The starting design is an antibody Fv set against the ribosomal processing cysteine protease Prp from Eubacteriales.

Target sequence: MLTARFKLDRQDRVVSFHLDGHAGTAVKGENIICAAASAIAQTAIGSLQDIARIEPDYQAEDGLIRCQVLYNSEDRDQLIQAASLMGSVRIGCMQLEDSYGSQYITCIDER

Starting design: VH: EVQLVQSGAEVKKPGDSLKISCKGSGYTFTDFFIGWVRQKPGKGLEWMGIILPHSGRARYSPSSLGQVSISVDKSISTAYLQWSSLKASDTAMYYCAREIDPEEAGPDSHALAYWGQGTLVTVSS VL: QSVLTQPPSVSAAPGQKVTISCSGSNSNIGILLVSWYQQLPETAPKLLIYEDNKRPSGIPDRFSGSKSGTSATLGITGLQTGDEADYYCGTDPFGGKDGVFGTGTKVTVL

Binder residues carry HC (heavy chain) or LC (light chain), and unprefixed residues are the target's. Numbering is sequential along each chain. All structures and binding changes here are computed, not observed.

The Fv sits on the helix spanning M94 to Y100 and the loop after it. CDR-H2 faces the acidic E97 and D98, CDR-H1 touches D98, G101 and Q103, CDR-H3 covers G29, I33, Y100 and Y104, and CDR-L3 meets S99 and Y100. This design is the first running best.

## Variant 1

What does HC D31N + HC P107T do, given that the aspartate rests on Q103 and the proline on G29, I33, Y100 and Y104?

Predicted affinity falls sharply, and no reliable binding pose emerges. Threonine's hydroxyl may suit this largely nonpolar patch poorly, though either substitution could be responsible.

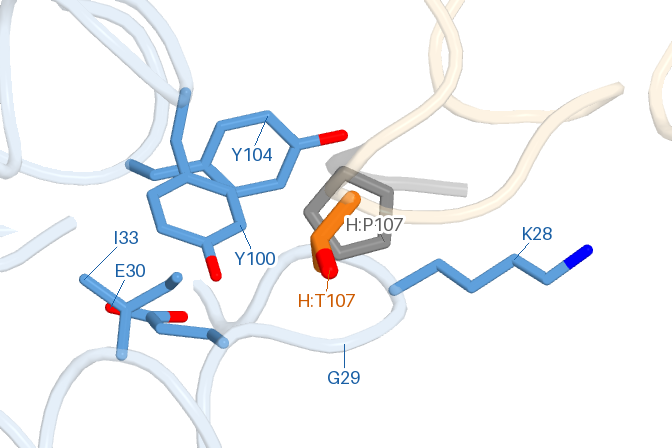
HC P107T near G29, I33, Y100 and Y104, with the old side chain gray, the new one orange and target residues blue. Throughout, dashed lines are the polar contacts of just the one model drawn; the description keeps to bonds found in a majority of the models.

## Variant 2

HC L52 lies against E97, and LC F94 against S99 and Y100. How does HC L52R + LC F94H fare?

It is predicted to bind far worse, and its placement is uncertain. Arginine could be too long despite the attractive acids nearby, and histidine offers less nonpolar surface than phenylalanine.

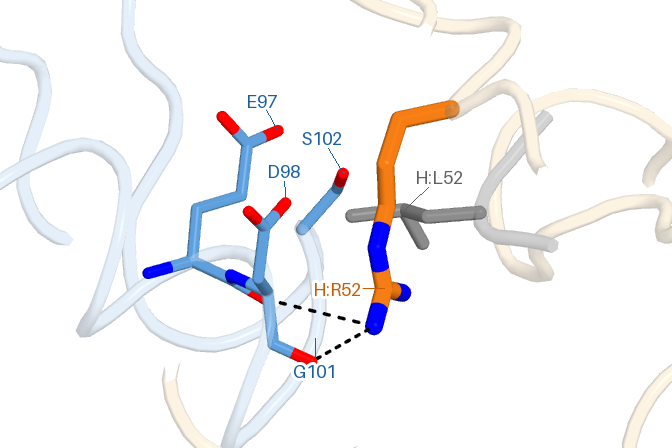
HC L52R beside E97, D98, G101 and S102.

## Variant 3

HC E103 grazes K28, while LC G96 has no stable contact. What follows from HC E103Q + LC G96N?

Predicted affinity rises, and both substitutions enter the running best. The glutamine brushes V27 and K28, and the asparagine has no lasting partner, so contacts do not explain the gain.

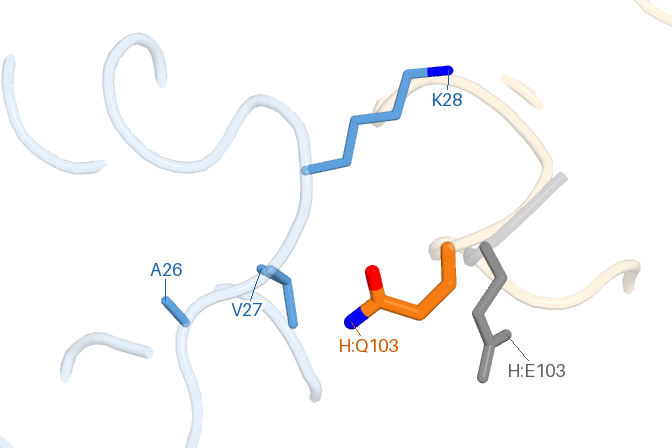
HC E103Q near A26, V27 and K28.

## Variant 4

What about HC H54F + HC R59D + HC E104D + HC G106L? The histidine hydrogen-bonds to E97 and touches S102 and T106. The arginine has no steady partner, the glutamate skims K28, and the glycine skims Y104.

The set is predicted to be severely damaging, with no dependable pose. Phenylalanine cannot keep the hydrogen bond, and the acidic site may repel the aspartate at HC 59.

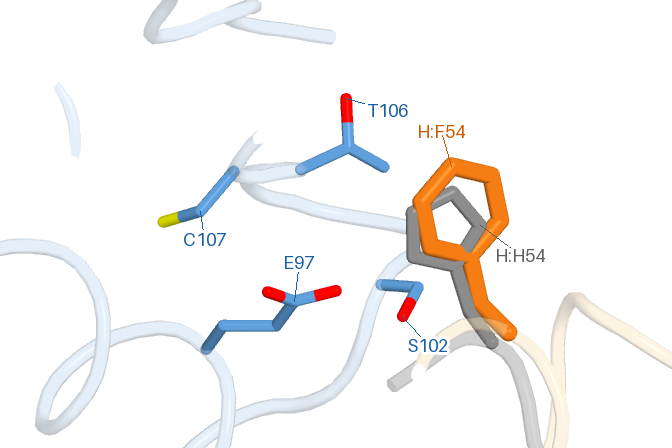
HC H54F with E97, S102 and T106.

## Variant 5

HC R57 forms salt bridges with E97 and D98 and leans on M94, while LC G95 just reaches S99. How does HC R57W + LC G95I compare?

Predicted affinity is much lower, and the complex cannot be modelled convincingly. Losing the positive charge opposite the acids is a plausible cause.

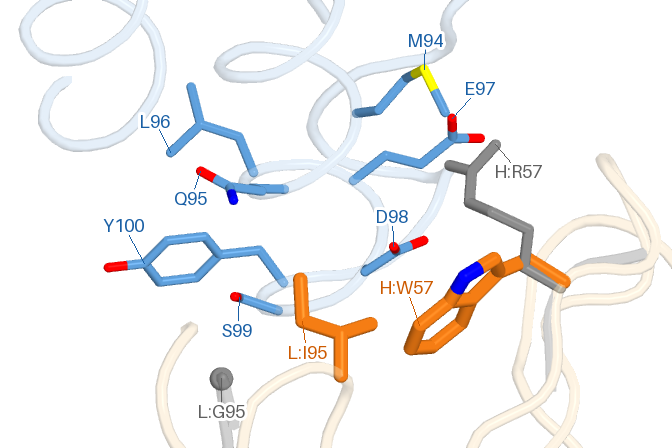
HC R57W + LC G95I overlaid on the earlier pose, along M94 to Y100.

## Variant 6

What happens with HC T30K + HC L52V + HC R57S + HC P102E? The threonine brushes S102, the leucine meets E97 and G101, the arginine pairs with E97 and D98, and the proline lies on Q103 and Y104.

This variant is predicted to bind much worse and has no clear pose. Serine cannot form the salt bridges, and replacing proline may loosen CDR-H3.

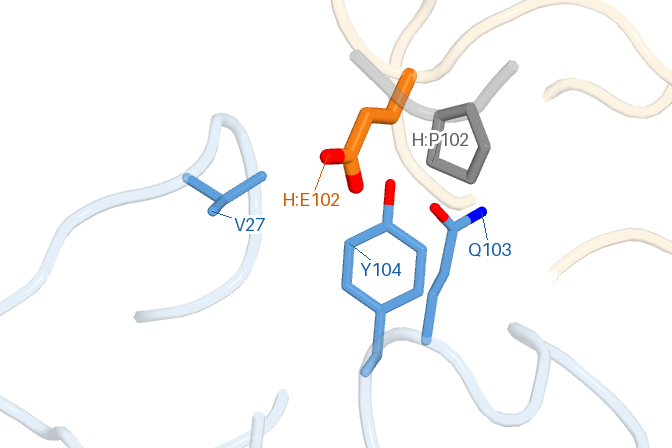
HC P102E near V27, Q103 and Y104.

## Variant 7

HC F33 rests on D98 and G101, and HC A105 lightly touches K28 and Y104. What is the effect of HC F33P + HC A105L?

Predicted affinity falls steeply, leaving the binding mode unresolved. Glycine's exposed backbone suits a flat ring, and proline probably cannot cover it as phenylalanine does.

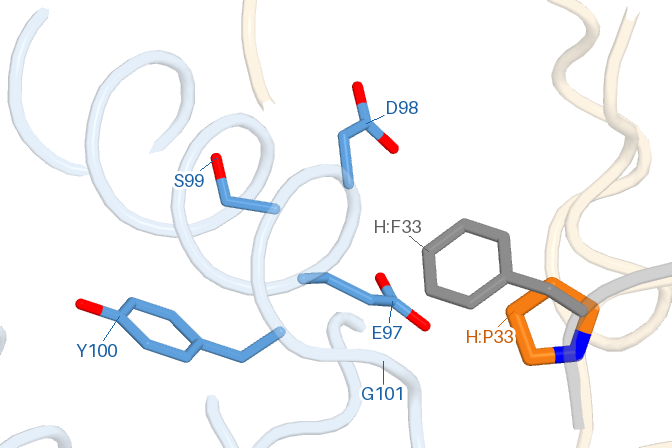
HC F33P superposed on the earlier pose, beside D98 and G101.

## Variant 8

Where does HC L52N + HC R59N + HC P107M + LC G95F lead? The leucine contacts E97 and G101, the arginine nothing consistently, and the proline G29, I33, Y100 and Y104. The glycine grazes S99.

The combination is predicted to be advantageous and becomes the running best. HC N52 hydrogen-bonds to D98 and S102, HC N59 brushes D98, and HC M107 keeps the proline's partners. LC F95 covers Q95, L96, S99 and Y100, and its backbone hydrogen-bonds to S99.

Nearby, HC S55 gains a hydrogen bond to D98, and HC H54 switches its bond from E97 to S102 and leaves T106. HC D31 loosens from Q103. The added polar bonds and aromatic packing probably help, but no substitution can be credited alone.

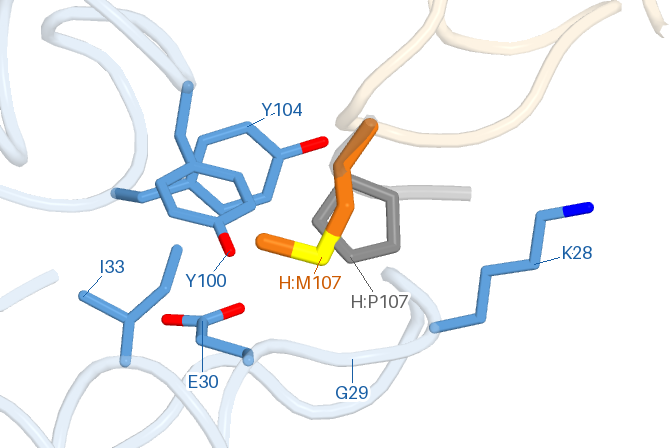
HC P107M among G29, I33, Y100 and Y104.

## Variant 9

How does HC F33R + HC N52L + HC G106V + LC F94L perform? The HC phenylalanine covers D98 and G101, the asparagine bonds to D98 and S102, the glycine skims K28, and the LC phenylalanine covers S99 and Y100.

Predicted affinity is far lower, with no trustworthy pose. Restoring leucine forfeits the asparagine's hydrogen bonds, and losing both rings probably weakens packing.

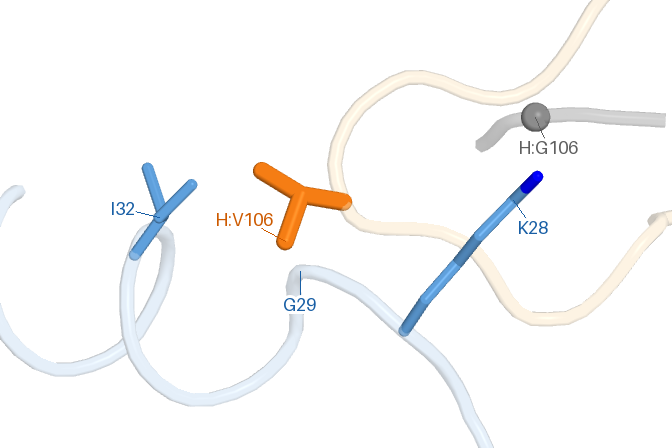
HC G106V placed on the earlier pose, near K28, G29 and I32.

## Variant 10

HC F33 and LC F94 line the helix end, HC S55 bonds to D98, and HC D108 grazes Y100. What does HC F33M + HC S55R + HC D108L + LC F94A bring?

It is predicted to be highly damaging, and its position on the target is unclear. Both rings go again, and arginine may be too large for the serine's place.

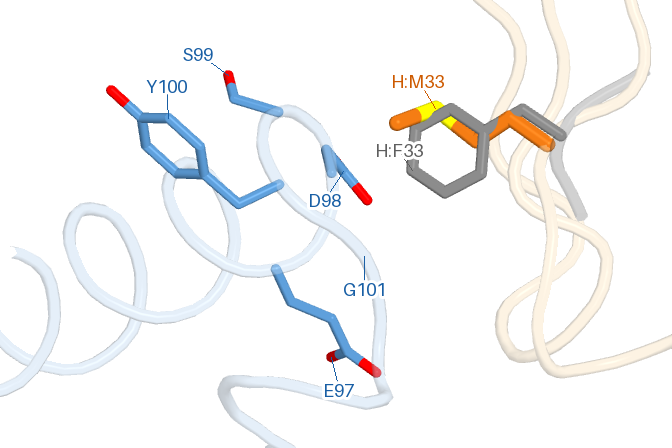
HC F33M next to D98 and G101.

## Variant 11

What comes of HC D108I + LC F94Y, where the aspartate just reaches Y100 and the phenylalanine presses on S99 and Y100?

Predicted affinity falls a long way, and no convincing pose is found. Tyrosine keeps the ring, so its hydroxyl may not fit, or the aspartate may help shape CDR-H3.

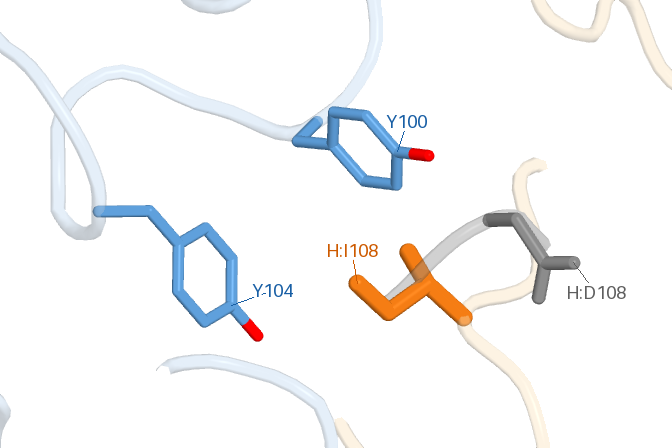
HC D108I overlaid on the earlier pose, near Y100 and Y104.

## Variant 12

HC D31 now only brushes Q103, while HC R57 engages M94, E97 and D98. What does HC D31Q + HC R57H do?

The pair is predicted to bind far worse. The glutamine makes no lasting contact. The histidine touches and hydrogen-bonds to D98, but the salt bridges and M94 contact disappear, suggesting that arginine's reach and charge matter.

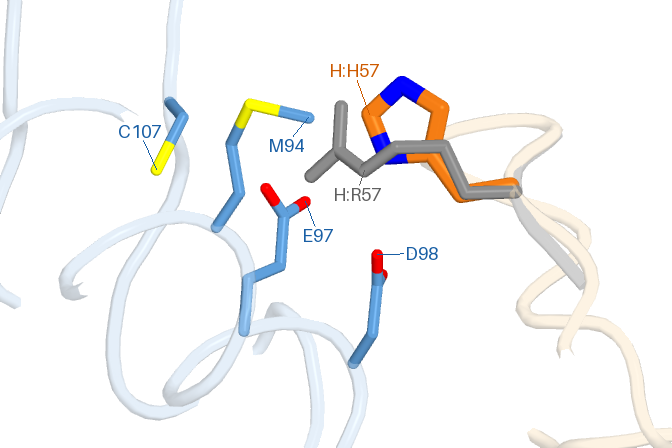
HC R57H with M94, E97 and D98.

## Variant 13

How does HC D31Y + HC N52M + HC H54D + HC G106V turn out? The aspartate skims Q103, the asparagine bonds to D98 and S102, the histidine bonds to S102, and the glycine skims K28.

Predicted affinity is drastically lower, and the pose is in doubt. Methionine cannot replace the asparagine's bonds, and E97 may repel the new aspartate.

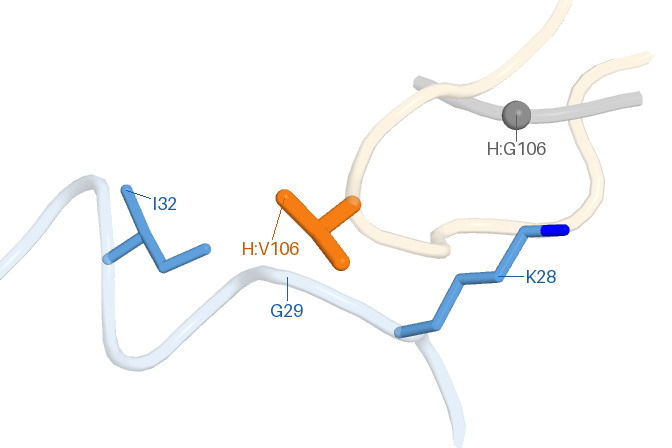
HC G106V superposed on the earlier pose, beside K28, G29 and I32.

## Variant 14

Neither HC F32 nor LC K97 touches the target consistently in the running best. What is expected of HC F32H + LC K97F?

It is predicted to bind better, and both substitutions are carried forward. Neither new residue makes a stable contact, so the benefit may be indirect, perhaps through loop shape.

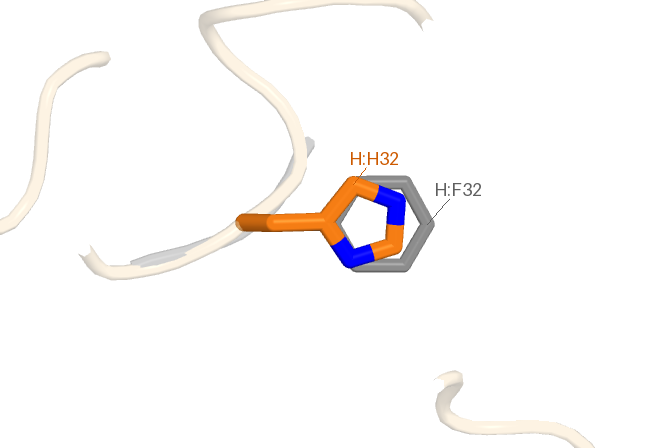
HC F32H, with no target residue close enough to draw.

## Variant 15

What results from HC F33V + HC S55N + HC R57G + HC H110T? The phenylalanine lies on D98 and G101, the serine bonds to D98, the arginine meets M94, E97 and D98, and the histidine bonds to the S99 backbone.

These substitutions are predicted to be very damaging and yield no credible pose. Valine, glycine and threonine are probably too short to maintain the old contacts.

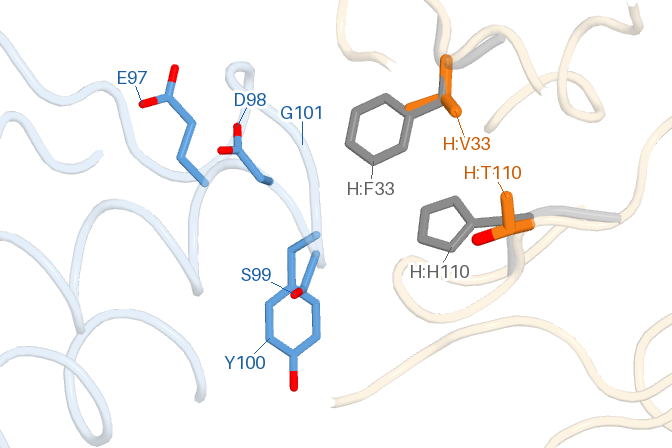
HC F33V + HC H110T laid on the earlier pose, along E97 to G101.

## Variant 16

HC F33 contacts D98 and G101, and HC S55 hydrogen-bonds to D98. How does HC F33Y + HC S55D compare?

Predicted affinity falls heavily, and the Fv cannot be placed reliably. Aspartate would likely repel D98, so the tyrosine cannot be judged separately.

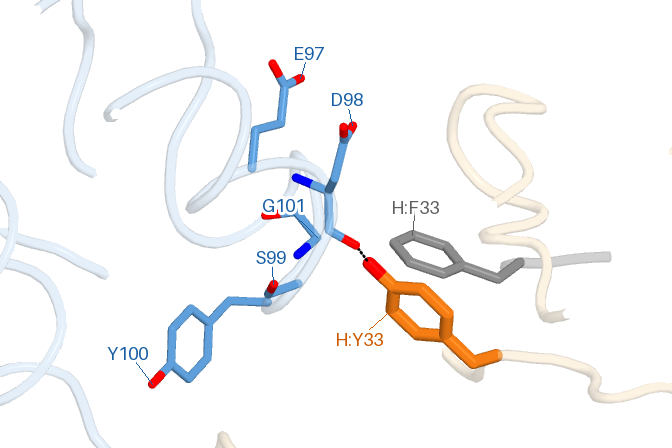
HC F33Y beside D98 and G101.

## Variant 17

What about HC N52R + HC H54N + HC A111S + LC F94H? The asparagine bonds to D98 and S102, the histidine bonds to S102, the alanine has no steady partner, and the phenylalanine meets S99 and Y100.

Predicted affinity is much lower, with the pose unsettled. HC R52 and LC H94 also appear together in variant 2, so crowding or weaker packing may again contribute.

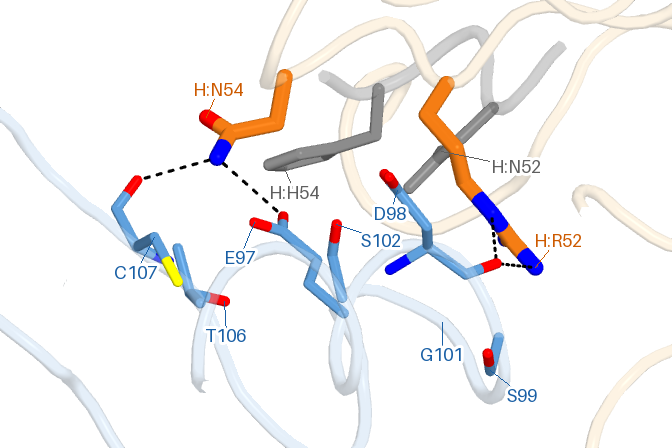
HC N52R + HC H54N near E97, D98 and S102.

## What the target asks of a binder

Variant 14 is the overall best and is predicted to bind far better than the start, with moderate confidence in its modelled interface. It carries HC F32H + HC L52N + HC R59N + HC E103Q + HC P107M + LC G95F + LC G96N + LC K97F.

Final design: VH: EVQLVQSGAEVKKPGDSLKISCKGSGYTFTDHFIGWVRQKPGKGLEWMGIINPHSGRANYSPSSLGQVSISVDKSISTAYLQWSSLKASDTAMYYCAREIDPQEAGMDSHALAYWGQGTLVTVSS VL: QSVLTQPPSVSAAPGQKVTISCSGSNSNIGILLVSWYQQLPETAPKLLIYEDNKRPSGIPDRFSGSKSGTSATLGITGLQTGDEADYYCGTDPFFNFDGVFGTGTKVTVL

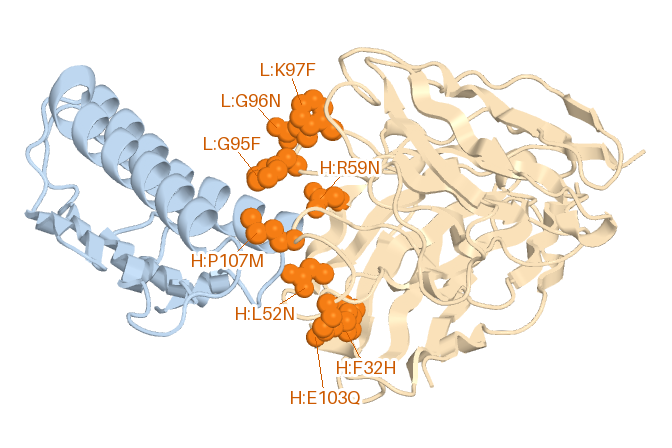
The whole final complex, with the target pale blue, the binder pale orange and side chains that differ from the start as orange spheres.

The predictions favor a long, positive side chain, HC R57, opposite E97 and D98. Around it, they favor the hydrogen-bonding HC N52, HC H54 and HC S55 facing D98 and S102, with HC H110 reaching the S99 backbone.

They also favor phenylalanine at HC 33, LC 94 and LC 95 to cover the helix and G101, and a nonpolar residue such as HC M107 against G29, I32, I33, Y100 and Y104.

Predicted affinity is lower in variants that replace HC R57, HC F33 or LC F94, put acids near E97 and D98, enlarge HC G106 or make HC D108 hydrophobic. Every substitution is tested alongside others, so these preferences remain inferences.